The target was immunity protein Imm1 from Pseudomonadota, possibly a single domain of it: MPHVIQMTLDDRLLDISAPGPWARALDLMQSTSRFELWVSVPDGPSMCMLRNGESAWLMYLREPGDSGFRSVGDTHRPGVEVFTLGNGQVDEYPRAWCIDLAQCLQALVDFRDRNGARPESITWCES

The starting antibody Fv, with VH and VL each numbered sequentially, was: VH: EVQLLESGGGLVQPGGSLRLSCAASGFTLKDYGMSWVRQAPGKGLEWVSTIYYVLDTVYDAESVKGRFTISRDNSKNTLYLQMNSLRAEDTAVYYCAKTVLIASSYGLLDIFEPWGQGTLVTVSS VL: QSALTQPRSVSGSPGQSVTISCTGTRSKGGNIDFDSWYQQHPGKAPKVIIYDDSNKPSGVPDRFSGSKSGNTASLTISGLQAEDEADYYCSAVDGTDQLFGGGTKVTVL

A model of the two together, with the target as the first chain:
């Protein structure tokens, strides 16, 4: 059976099964300044993008319950950024994990195009 | 202030071609979806074409597919509609609109705001 | 072919309420994704007044309200005023297509 890529924006499941919704979802991600986004293969890999303004970072899980991988940005950046999760929880993450929005969007494209494979354009660190 | 200004409309014979322009000011056109919507005289609104900006993905209404091409020149902050093989039923005021996306409980929505003032295209022998 | 059907016109006296229905049909079945309501005064470009279920952009009066259920969306103008005389269009998304209803002229008597 072909894999279906699921998308959840904050606590809302988005239907991206057709090509049109995918292009629109990417435009939405670029235009939305704060969110928690998940893309996933059911019972398979998933990827999270957290965004706050110009700061964003990625987490990749090989399967449910995986400890996963996180993006590596500029390791010289000190401090943390604040992110609001879909459930309203406020978390802090190192600025050193944050990467360009364009990289995050390309990673979303790569994840879908390769049926959940970990995007090779991102530098990852295992958690 | 965000503004859109259409130009390039006019009188053209059936089978002819015309290129419409939509100059954007107050925002960077390359960072948003953009659409063309038309309105025949005394009639309702009809969606024509939309370009989404992350992938440059284009969708056209069936009535214009293969004849009209939406595009943009980001260096001029300008949206275009190339109209070929024009027909009498293409006679309309053509609006460009900034296309804003939101997530809803039912899916993704495209909201057209703002609109330009429109440019009239008349296709007549 | 998916379509949105609206009444051609509705009318009311100042202070009354009017409701405009928008009924969708999909060529492939299922519910149509209702999007927004647009207002257009004569000679002017449309502007959005309701998006999604009942959300309003800044500056749209409280007397405008929206709802939707199944394949029907409704726009209600309560406390009708002379400036509400305009054409009103519902919109929807069907796959890759953007759809508009045929429009409803609101007349204030």
């Amino acid at each position: 059976m072909p894999h279906v890529i699921q998308m959840t924006l904050d606590d809302r499941l988005l239907d991206i099964s057709a090509p049109g919704p995918w292009a629109r979802a990417l435009d939405l991600m670029q235009s939305t300044s704060r969110f928690e986004l998940w893309v996933s293969v059911p019972d398979g890999p998933s990827m999270c993008m957290l965004r706050n303004g110009e700061s964003a970072w990625l987490m990749y899980l090989r399967e449910p319950g995986d400890s996963g991988f996180r993006s590596v940005g500029d390791t010289h950046r000190p401090g943390v950024e604040v992110f609001t999760l879909g459930n309203g929880q406020v978390d802090e993450y190192p600025r050193a994990w944050c990467i360009d929005l364009a990289q995050c969007l390309q990673a979303l494209v790569d994840f879908r195009d390769r049926n959940g494979a970990r995007p090779e354009s991102i530098t990852w660190c295992e958690s | 202030e965000v503004q859109l200004l259409e130009s390039g409309g006019g009188l053209v014979q059936p089978g002819g071609s015309l290129r419409l322009s939509c100059a954007a000011s107050g925002f960077t056109l390359k960072d948003y979806g953009m659409s063309w919507v038309r309105q025949a005289p005394g009639k309702g609104l009809e969606w024509v074409s939309t370009i989404y900006y992350v992938l440059d993905t284009v969708y056209d209404a069936e009535s214009v597919k293969g004849r009209f091409t939406i595009s943009r020149d980001n260096s001029k902050n300008t949206l275009y509609l190339q109209m070929n093989s024009l027909r009498a039923e293409d006679t309309a005021v053509y609006y460009c609109a900034k296309t804003v996306l939101i997530a809803s409980s039912y899916g993704l929505l495209d909201i057209f705001e703002p609109w330009g003032q429109g440019t009239l295209v008349t296709v007549s022998s | 072919q998916s379509a949105l059907t609206q009444p051609r016109s509705v009318s009311g006296s100042p202070g009354q309420s009017v409701t405009i229905s928008c009924t969708g049909t999909r060529s492939k079945g299922g519910n149509i994704d209702f999007d927004s309501w647009y207002q257009q005064h004569p000679g002017k470009a449309p502007k959005v007044i309701i998006y999604d279920d009942s959300n309003k952009p800044s500056g749209v009066p409280d007397r405008f309200s929206g709802s939707k259920s199944g394949n029907t969306a409704s726009l209600t103008i309560s406390g009708l005023q002379a400036e509400d005389e305009a054409d009103y269009y519902c919109s929807a998304v069907d796959g890759t297509d953007q759809l508009f209803g045929g429009g409803t002229k609101v007349t204030v008597l």

All structures and binding outcomes here were predicted by a computer model, not measured.

The first candidate carried two edits in CDR-H3 of VH, A to L at position 103 and L to I at position 109. It was computed to be about neutral, and the starting design remained the incumbent. VH L103 lay against target R12 and L14 but lacked the alanine's backbone hydrogen bond to R12, which VH S104 now made instead. Either residue at VH 109 only grazed target R24. Contacts seemed to have been traded with little net gain.

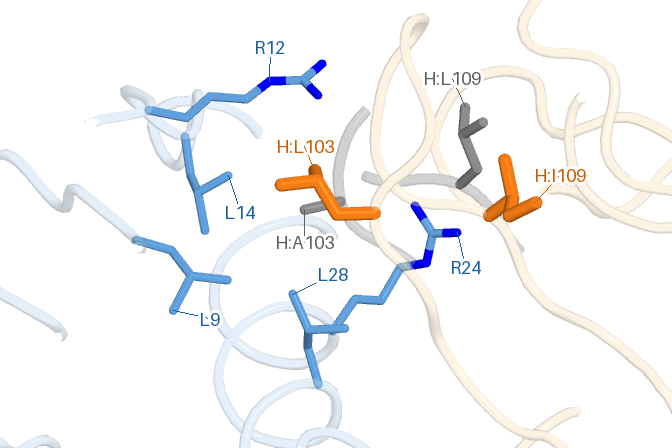
VH A to L at position 103 and L to I at position 109 are shown with old side chains gray, new ones orange, and target L9, R12, L14, R24 and L28 blue. Only one of the repeated predictions is pictured each time, with dashes for its possible hydrogen bonds; the discussion ignores those that don't recur across predictions.

With L to I at position 101 of VH, in CDR-H3, the modelled interface improved, and this candidate became the incumbent. The leucine had touched target R24, D27 and L28, whereas the isoleucine kept only R24 and L28. Around it, VH D110 gained packing against target R24, VH Y52 reached target A23, and a backbone hydrogen bond to R24 passed from VH L108 to VL G95. Isoleucine branches closer to the backbone, a shape that may have let its neighbors settle better around the arginine.

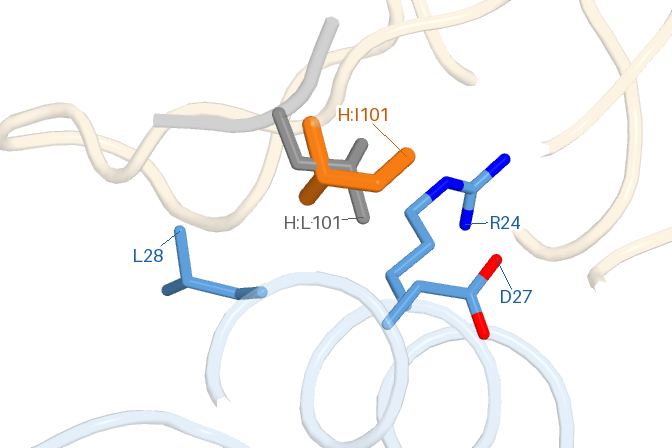
VH L to I at position 101 is shown with target R24, D27 and L28.

The next candidate combined L to V at position 108 of VH, in CDR-H3, with K to R at position 56 of VL, in CDR-L2. It was inferior by the score and was dropped. VH L108 had rested on target L14, R24 and A25, and the shorter valine exchanged A25 for L28. VL 56 made no lasting contact in either form, so the loss of leucine's reach was the likelier cause, although the edits were not tested separately.

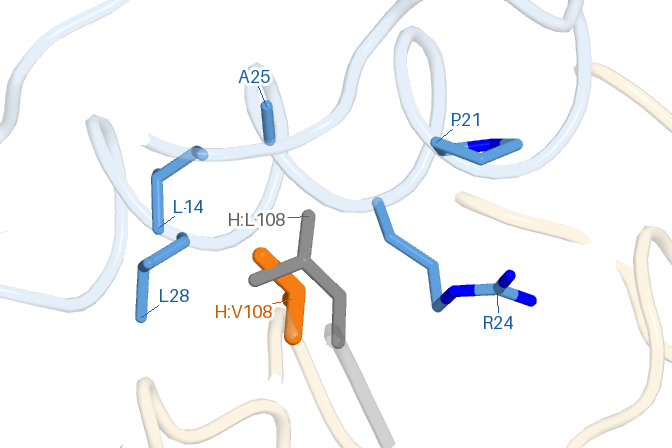
VH L to V at position 108 appears among target L14, P21, R24, A25 and L28.

D to E at position 110 of VH, in CDR-H3, came together with G to D at position 95 of VL, in CDR-L3. The pair was computed to be favorable, and both entered the incumbent. VH E110 preserved the salt bridge and packing with target R24. VL D95 kept the backbone hydrogen bond to that arginine and added a bond to the backbone of target G20. VH L108 and VL V93 also gained contacts with R24, while CDR-H2 lost some with target R24 and D27. Either the longer acid or the new polar side chain could have been responsible.

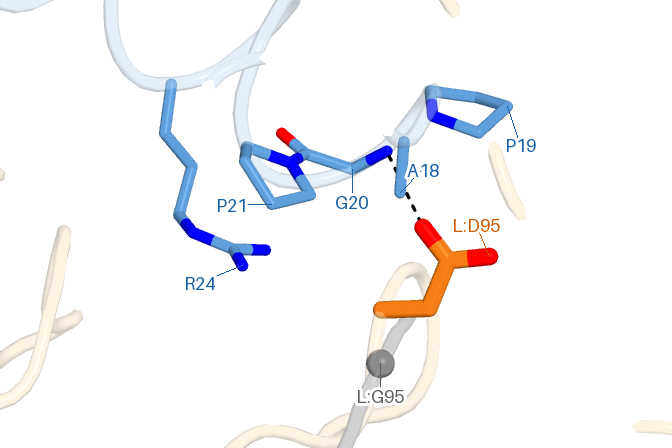
VL G to D at position 95 is shown beside target A18, P19, G20, P21 and R24.

When A to V at position 103 of VH was paired with D to E at position 95 of VL, the modelled interface deteriorated, and neither edit was kept. The valine leaned on target R12 and L28, which alanine had only brushed. VL E95, however, lost the bond to the target G20 backbone, and neighboring VL T96 came off target P19. Glutamate may have been too long for that hydrogen bond, though the valine could also have contributed.

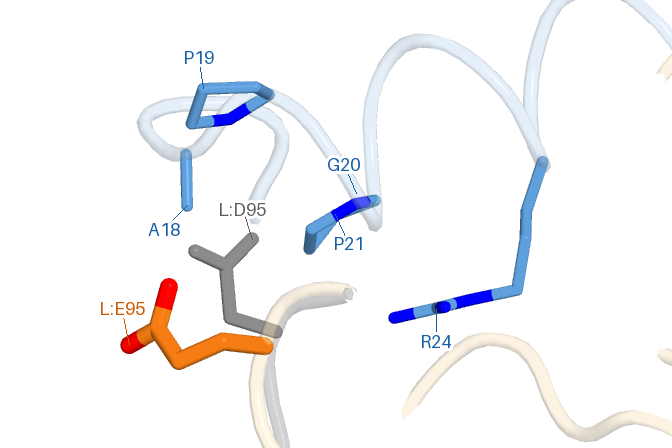
VL D to E at position 95 is drawn with target A18, P19, G20, P21 and R24.

Y to A at position 53 of VH, in CDR-H2, was expected to help binding and was carried into the incumbent. The tyrosine's packing against target Q30 disappeared, while the backbone hydrogen bond to target D27 survived. VH V54 now rested against target Q30 and L105, and the VH K30 backbone bonded to Q30. Removing the ring plausibly let the loop sit closer to the target helix, suggesting that a side chain in contact can still be in the way.

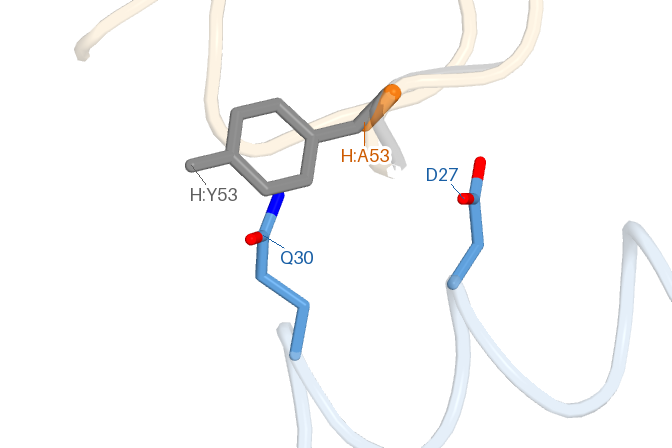
VH Y to A at position 53 is shown with target D27 and Q30.

G to H at position 33 of VH, in CDR-H1, was computed to be unfavorable and was discarded. Glycine had scarcely met target D27, and histidine formed a hydrogen bond to it. Yet VH Y52 lost its packing on that aspartate, and VH K30 its bond to target Q30. The ring probably crowded its neighbors, costing more than the new bond returned.

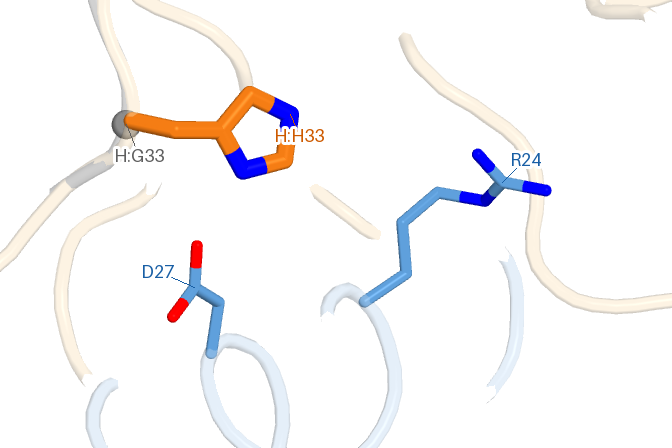
VH G to H at position 33 appears with target R24 and D27.

Another candidate joined Y to M at position 59 of VH, in CDR-H2, to V to E at position 93 of VL, in CDR-L3. It was about level by the score, so the incumbent stayed. The methionine lay against target G20, where tyrosine had only skimmed target P19, and VL E93 replaced packing on target R24 with a salt bridge. Since VH E110 already paired with that arginine, another acid may have had little to add, or the edits may have offset each other.

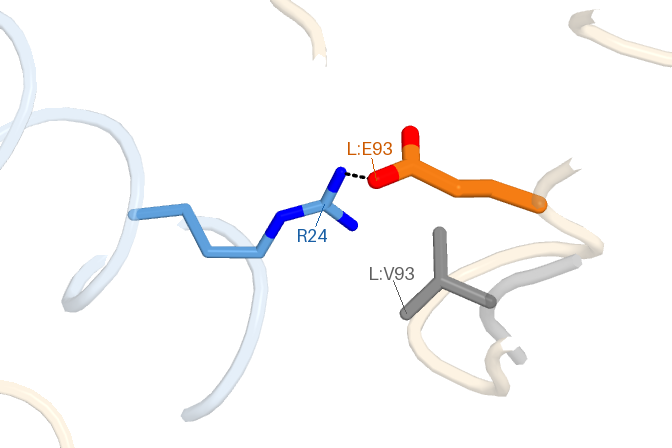
VL V to E at position 93 is shown beside target R24.

A to L at position 103 of VH, now tried alone, left the modelled interface essentially unchanged and was not adopted. Leucine turned a glancing contact with target R12 into firmer packing, but VH L108 lost touch with target L14, as it had in the first candidate. Added bulk here again appeared to buy one contact at the expense of another.

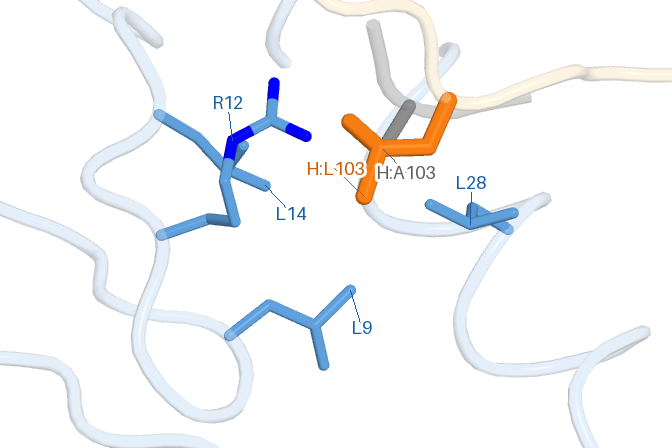
VH A to L at position 103 is drawn among target L9, R12, L14 and L28.

D to N at position 95 of VL was computed to be neutral, and the incumbent kept its aspartate. Asparagine made the same hydrogen bonds to the target G20 backbone and to target R24. Because the two side chains are similar in size but differ in charge, this suggested that length and hydrogen bonding mattered more here than a negative charge.

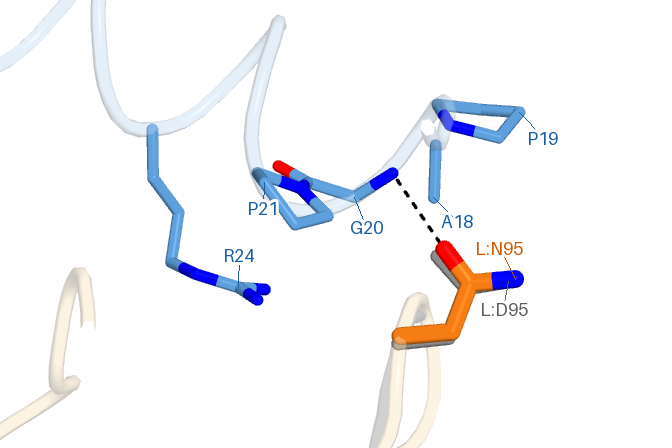
VL D to N at position 95 appears beside target A18, P19, G20, P21 and R24.

With V to D at position 54 of VH, in CDR-H2, the modelled interface deteriorated sharply, and the edit was rejected. Valine had nestled among target L26, Q30 and L105. Aspartate retained L26 and the backbone bond to target D27 but lost the rest, and VH L55 slipped off L26. Placing a carboxylate against leucines, close to the acidic D27, probably incurred both a cost for shedding water and charge repulsion.

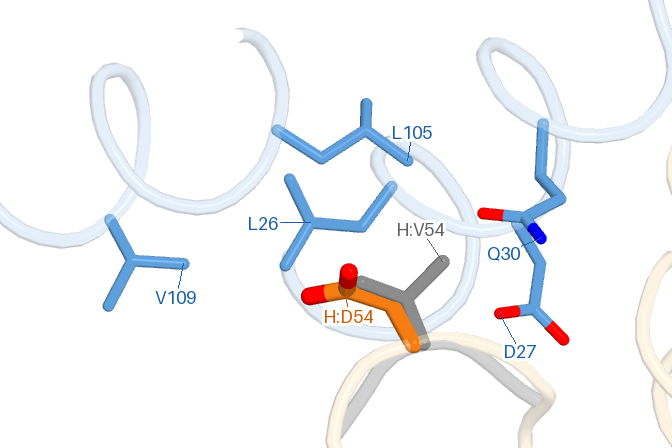
VH V to D at position 54 is shown with target L26, D27, Q30, L105 and V109.

Two VH edits followed, D to T at position 31 in CDR-H1 and E to Y at position 110. Together they were expected neither to help nor to hurt appreciably, and the incumbent stood. VH T31 kept the backbone hydrogen bond to target Q30. VH Y110 gave up the salt bridge but still lay against target R24, which gained a hydrogen bond from VH Y52. The salt bridge thus seemed replaceable, perhaps because aromatic rings also pair well with arginine.

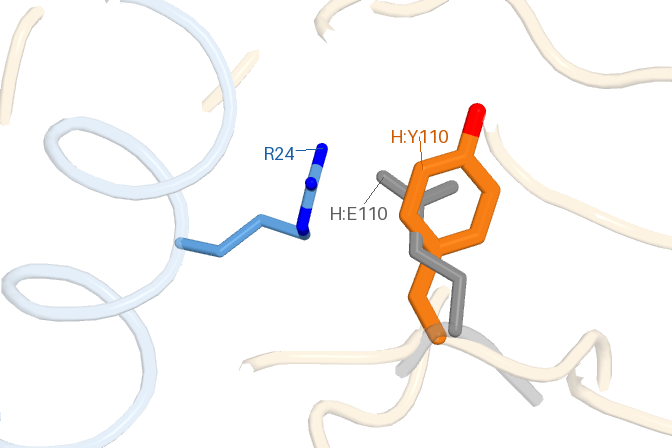
VH E to Y at position 110 is drawn with target R24.

L to G at position 55 of VH, in CDR-H2, roughly tied with the incumbent by the score and was not retained. Leucine had covered target L26 and V109, whereas glycine made no persistent contact. New hydrogen bonds from VH D31 to target Q30 and from the VH G33 backbone to target D27 may have compensated, or the leucine's packing may have been worth little.

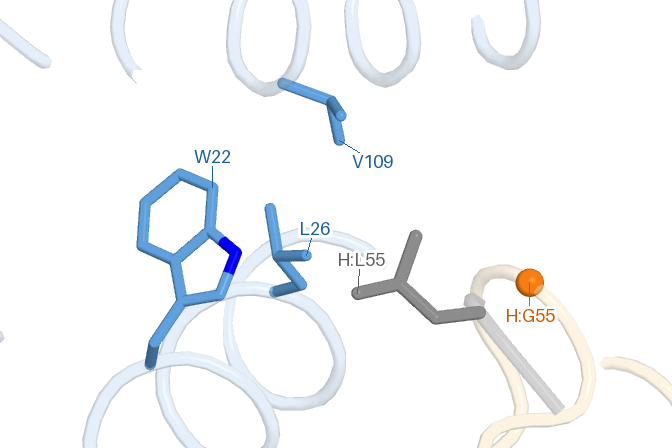
VH L to G at position 55 appears with target W22, L26 and V109.

Y to R at position 59 of VH was expected to hurt binding, so the tyrosine stayed. Both side chains only brushed target P19, with arginine also grazing target G20. Elsewhere, VH Y32 left target S31 and VH L108 left target P21, but the same losses had accompanied the neutral candidate with methionine here. The contacts did not explain this result.

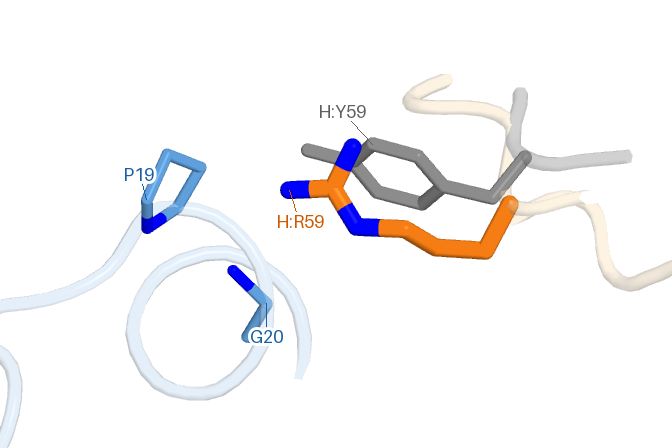
VH Y to R at position 59 is shown near target P19 and G20.

The candidate with V to N at position 54 of VH was inferior by the score and was set aside. Like aspartate, asparagine held on to target L26 and D27, lost target Q30 and L105, and came with VH L55 leaving L26. Its milder penalty suggested that polarity was already costly on this hydrophobic patch and that a negative charge added to the cost.

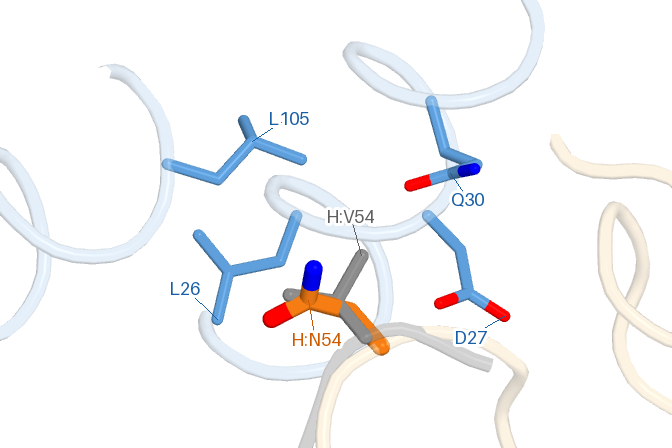
VH V to N at position 54 is drawn among target L26, D27, Q30 and L105.

A to H at position 53 of VH was computed to be unfavorable, and alanine remained. Histidine kept the backbone bond to target D27 and pressed against target Q30, much as the original tyrosine had, while VH V54 and K30 lost their contacts with Q30. That both rings fared worse than alanine supported the inference that this position needed to leave room.

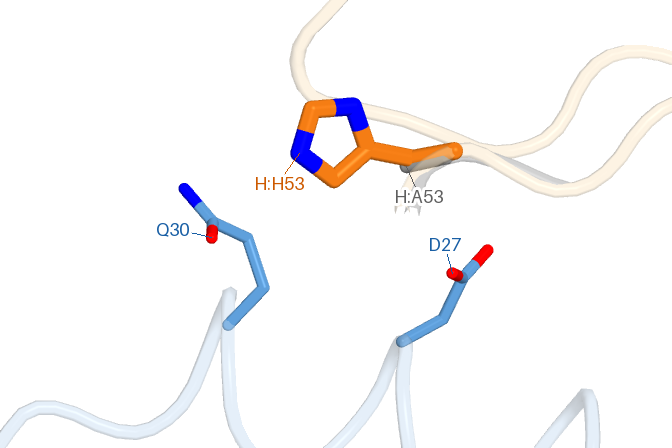
VH A to H at position 53 appears beside target D27 and Q30.

After Y to T at position 32 of VH, in CDR-H1, the modelled interface was about as good as before, and the incumbent was unchanged. Tyrosine's packing on target S31 gave way to a faint contact with target D27, and the VH K30 bond to target Q30 was lost. Neither lost interaction seemed to carry much weight.

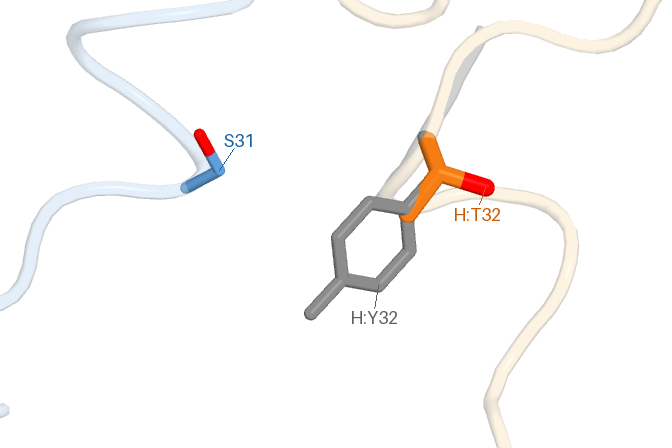
VH Y to T at position 32 is shown with target S31.

The best design overall was far superior to the start by the score, and its interface was predicted with confidence. It carried Y to A at position 53, L to I at position 101 and D to E at position 110 in VH, and G to D at position 95 in VL.

Its sequence was: VH: EVQLLESGGGLVQPGGSLRLSCAASGFTLKDYGMSWVRQAPGKGLEWVSTIYAVLDTVYDAESVKGRFTISRDNSKNTLYLQMNSLRAEDTAVYYCAKTVIIASSYGLLEIFEPWGQGTLVTVSS VL: QSALTQPRSVSGSPGQSVTISCTGTRSKGGNIDFDSWYQQHPGKAPKVIIYDDSNKPSGVPDRFSGSKSGNTASLTISGLQAEDEADYYCSAVDDTDQLFGGGTKVTVL

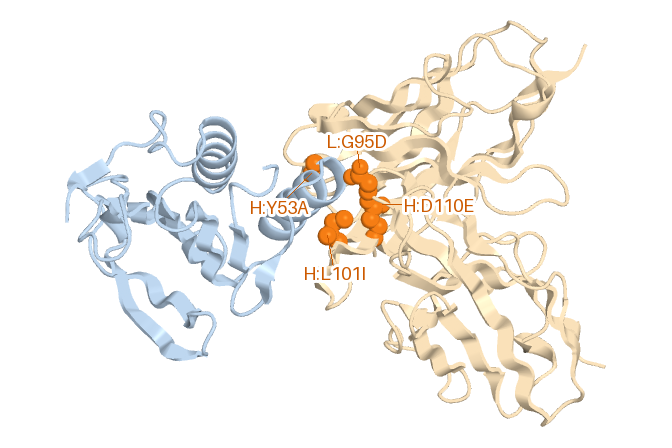
The whole final complex is shown with the target pale blue, the binder pale orange, and side chains that differ from the start as orange spheres.

Taken together, the predictions favored a binder fitted closely along the target helix running from P19 to S31. On one side, they favored a small residue at VH 53 and hydrophobic valine at VH 54, so that both backbones bonded to target D27 and the valine reached target L26, Q30 and L105. On the other, they favored enclosing target R24 with isoleucine at VH 101, probably a full-length leucine at VH 108, and a partner such as glutamate or tyrosine at VH 110. At VL 95, a short polar residue, aspartate or asparagine, suited the target G20 backbone.

The predictions disfavored polar and especially acidic residues at VH 54, rings at VH 53, histidine at VH 33 and arginine at VH 59. Valine at VH 103 or 108 and glutamate at VL 95 were suspect, though seen only in paired edits. Leucine at VH 103 and another salt bridge to target R24 brought no evident gain, while the large side chains at VH 32 and 55 appeared individually dispensable. Predicted binding seemed to depend more on side chains that fitted this helix, and left their neighbors room, than on adding contacts.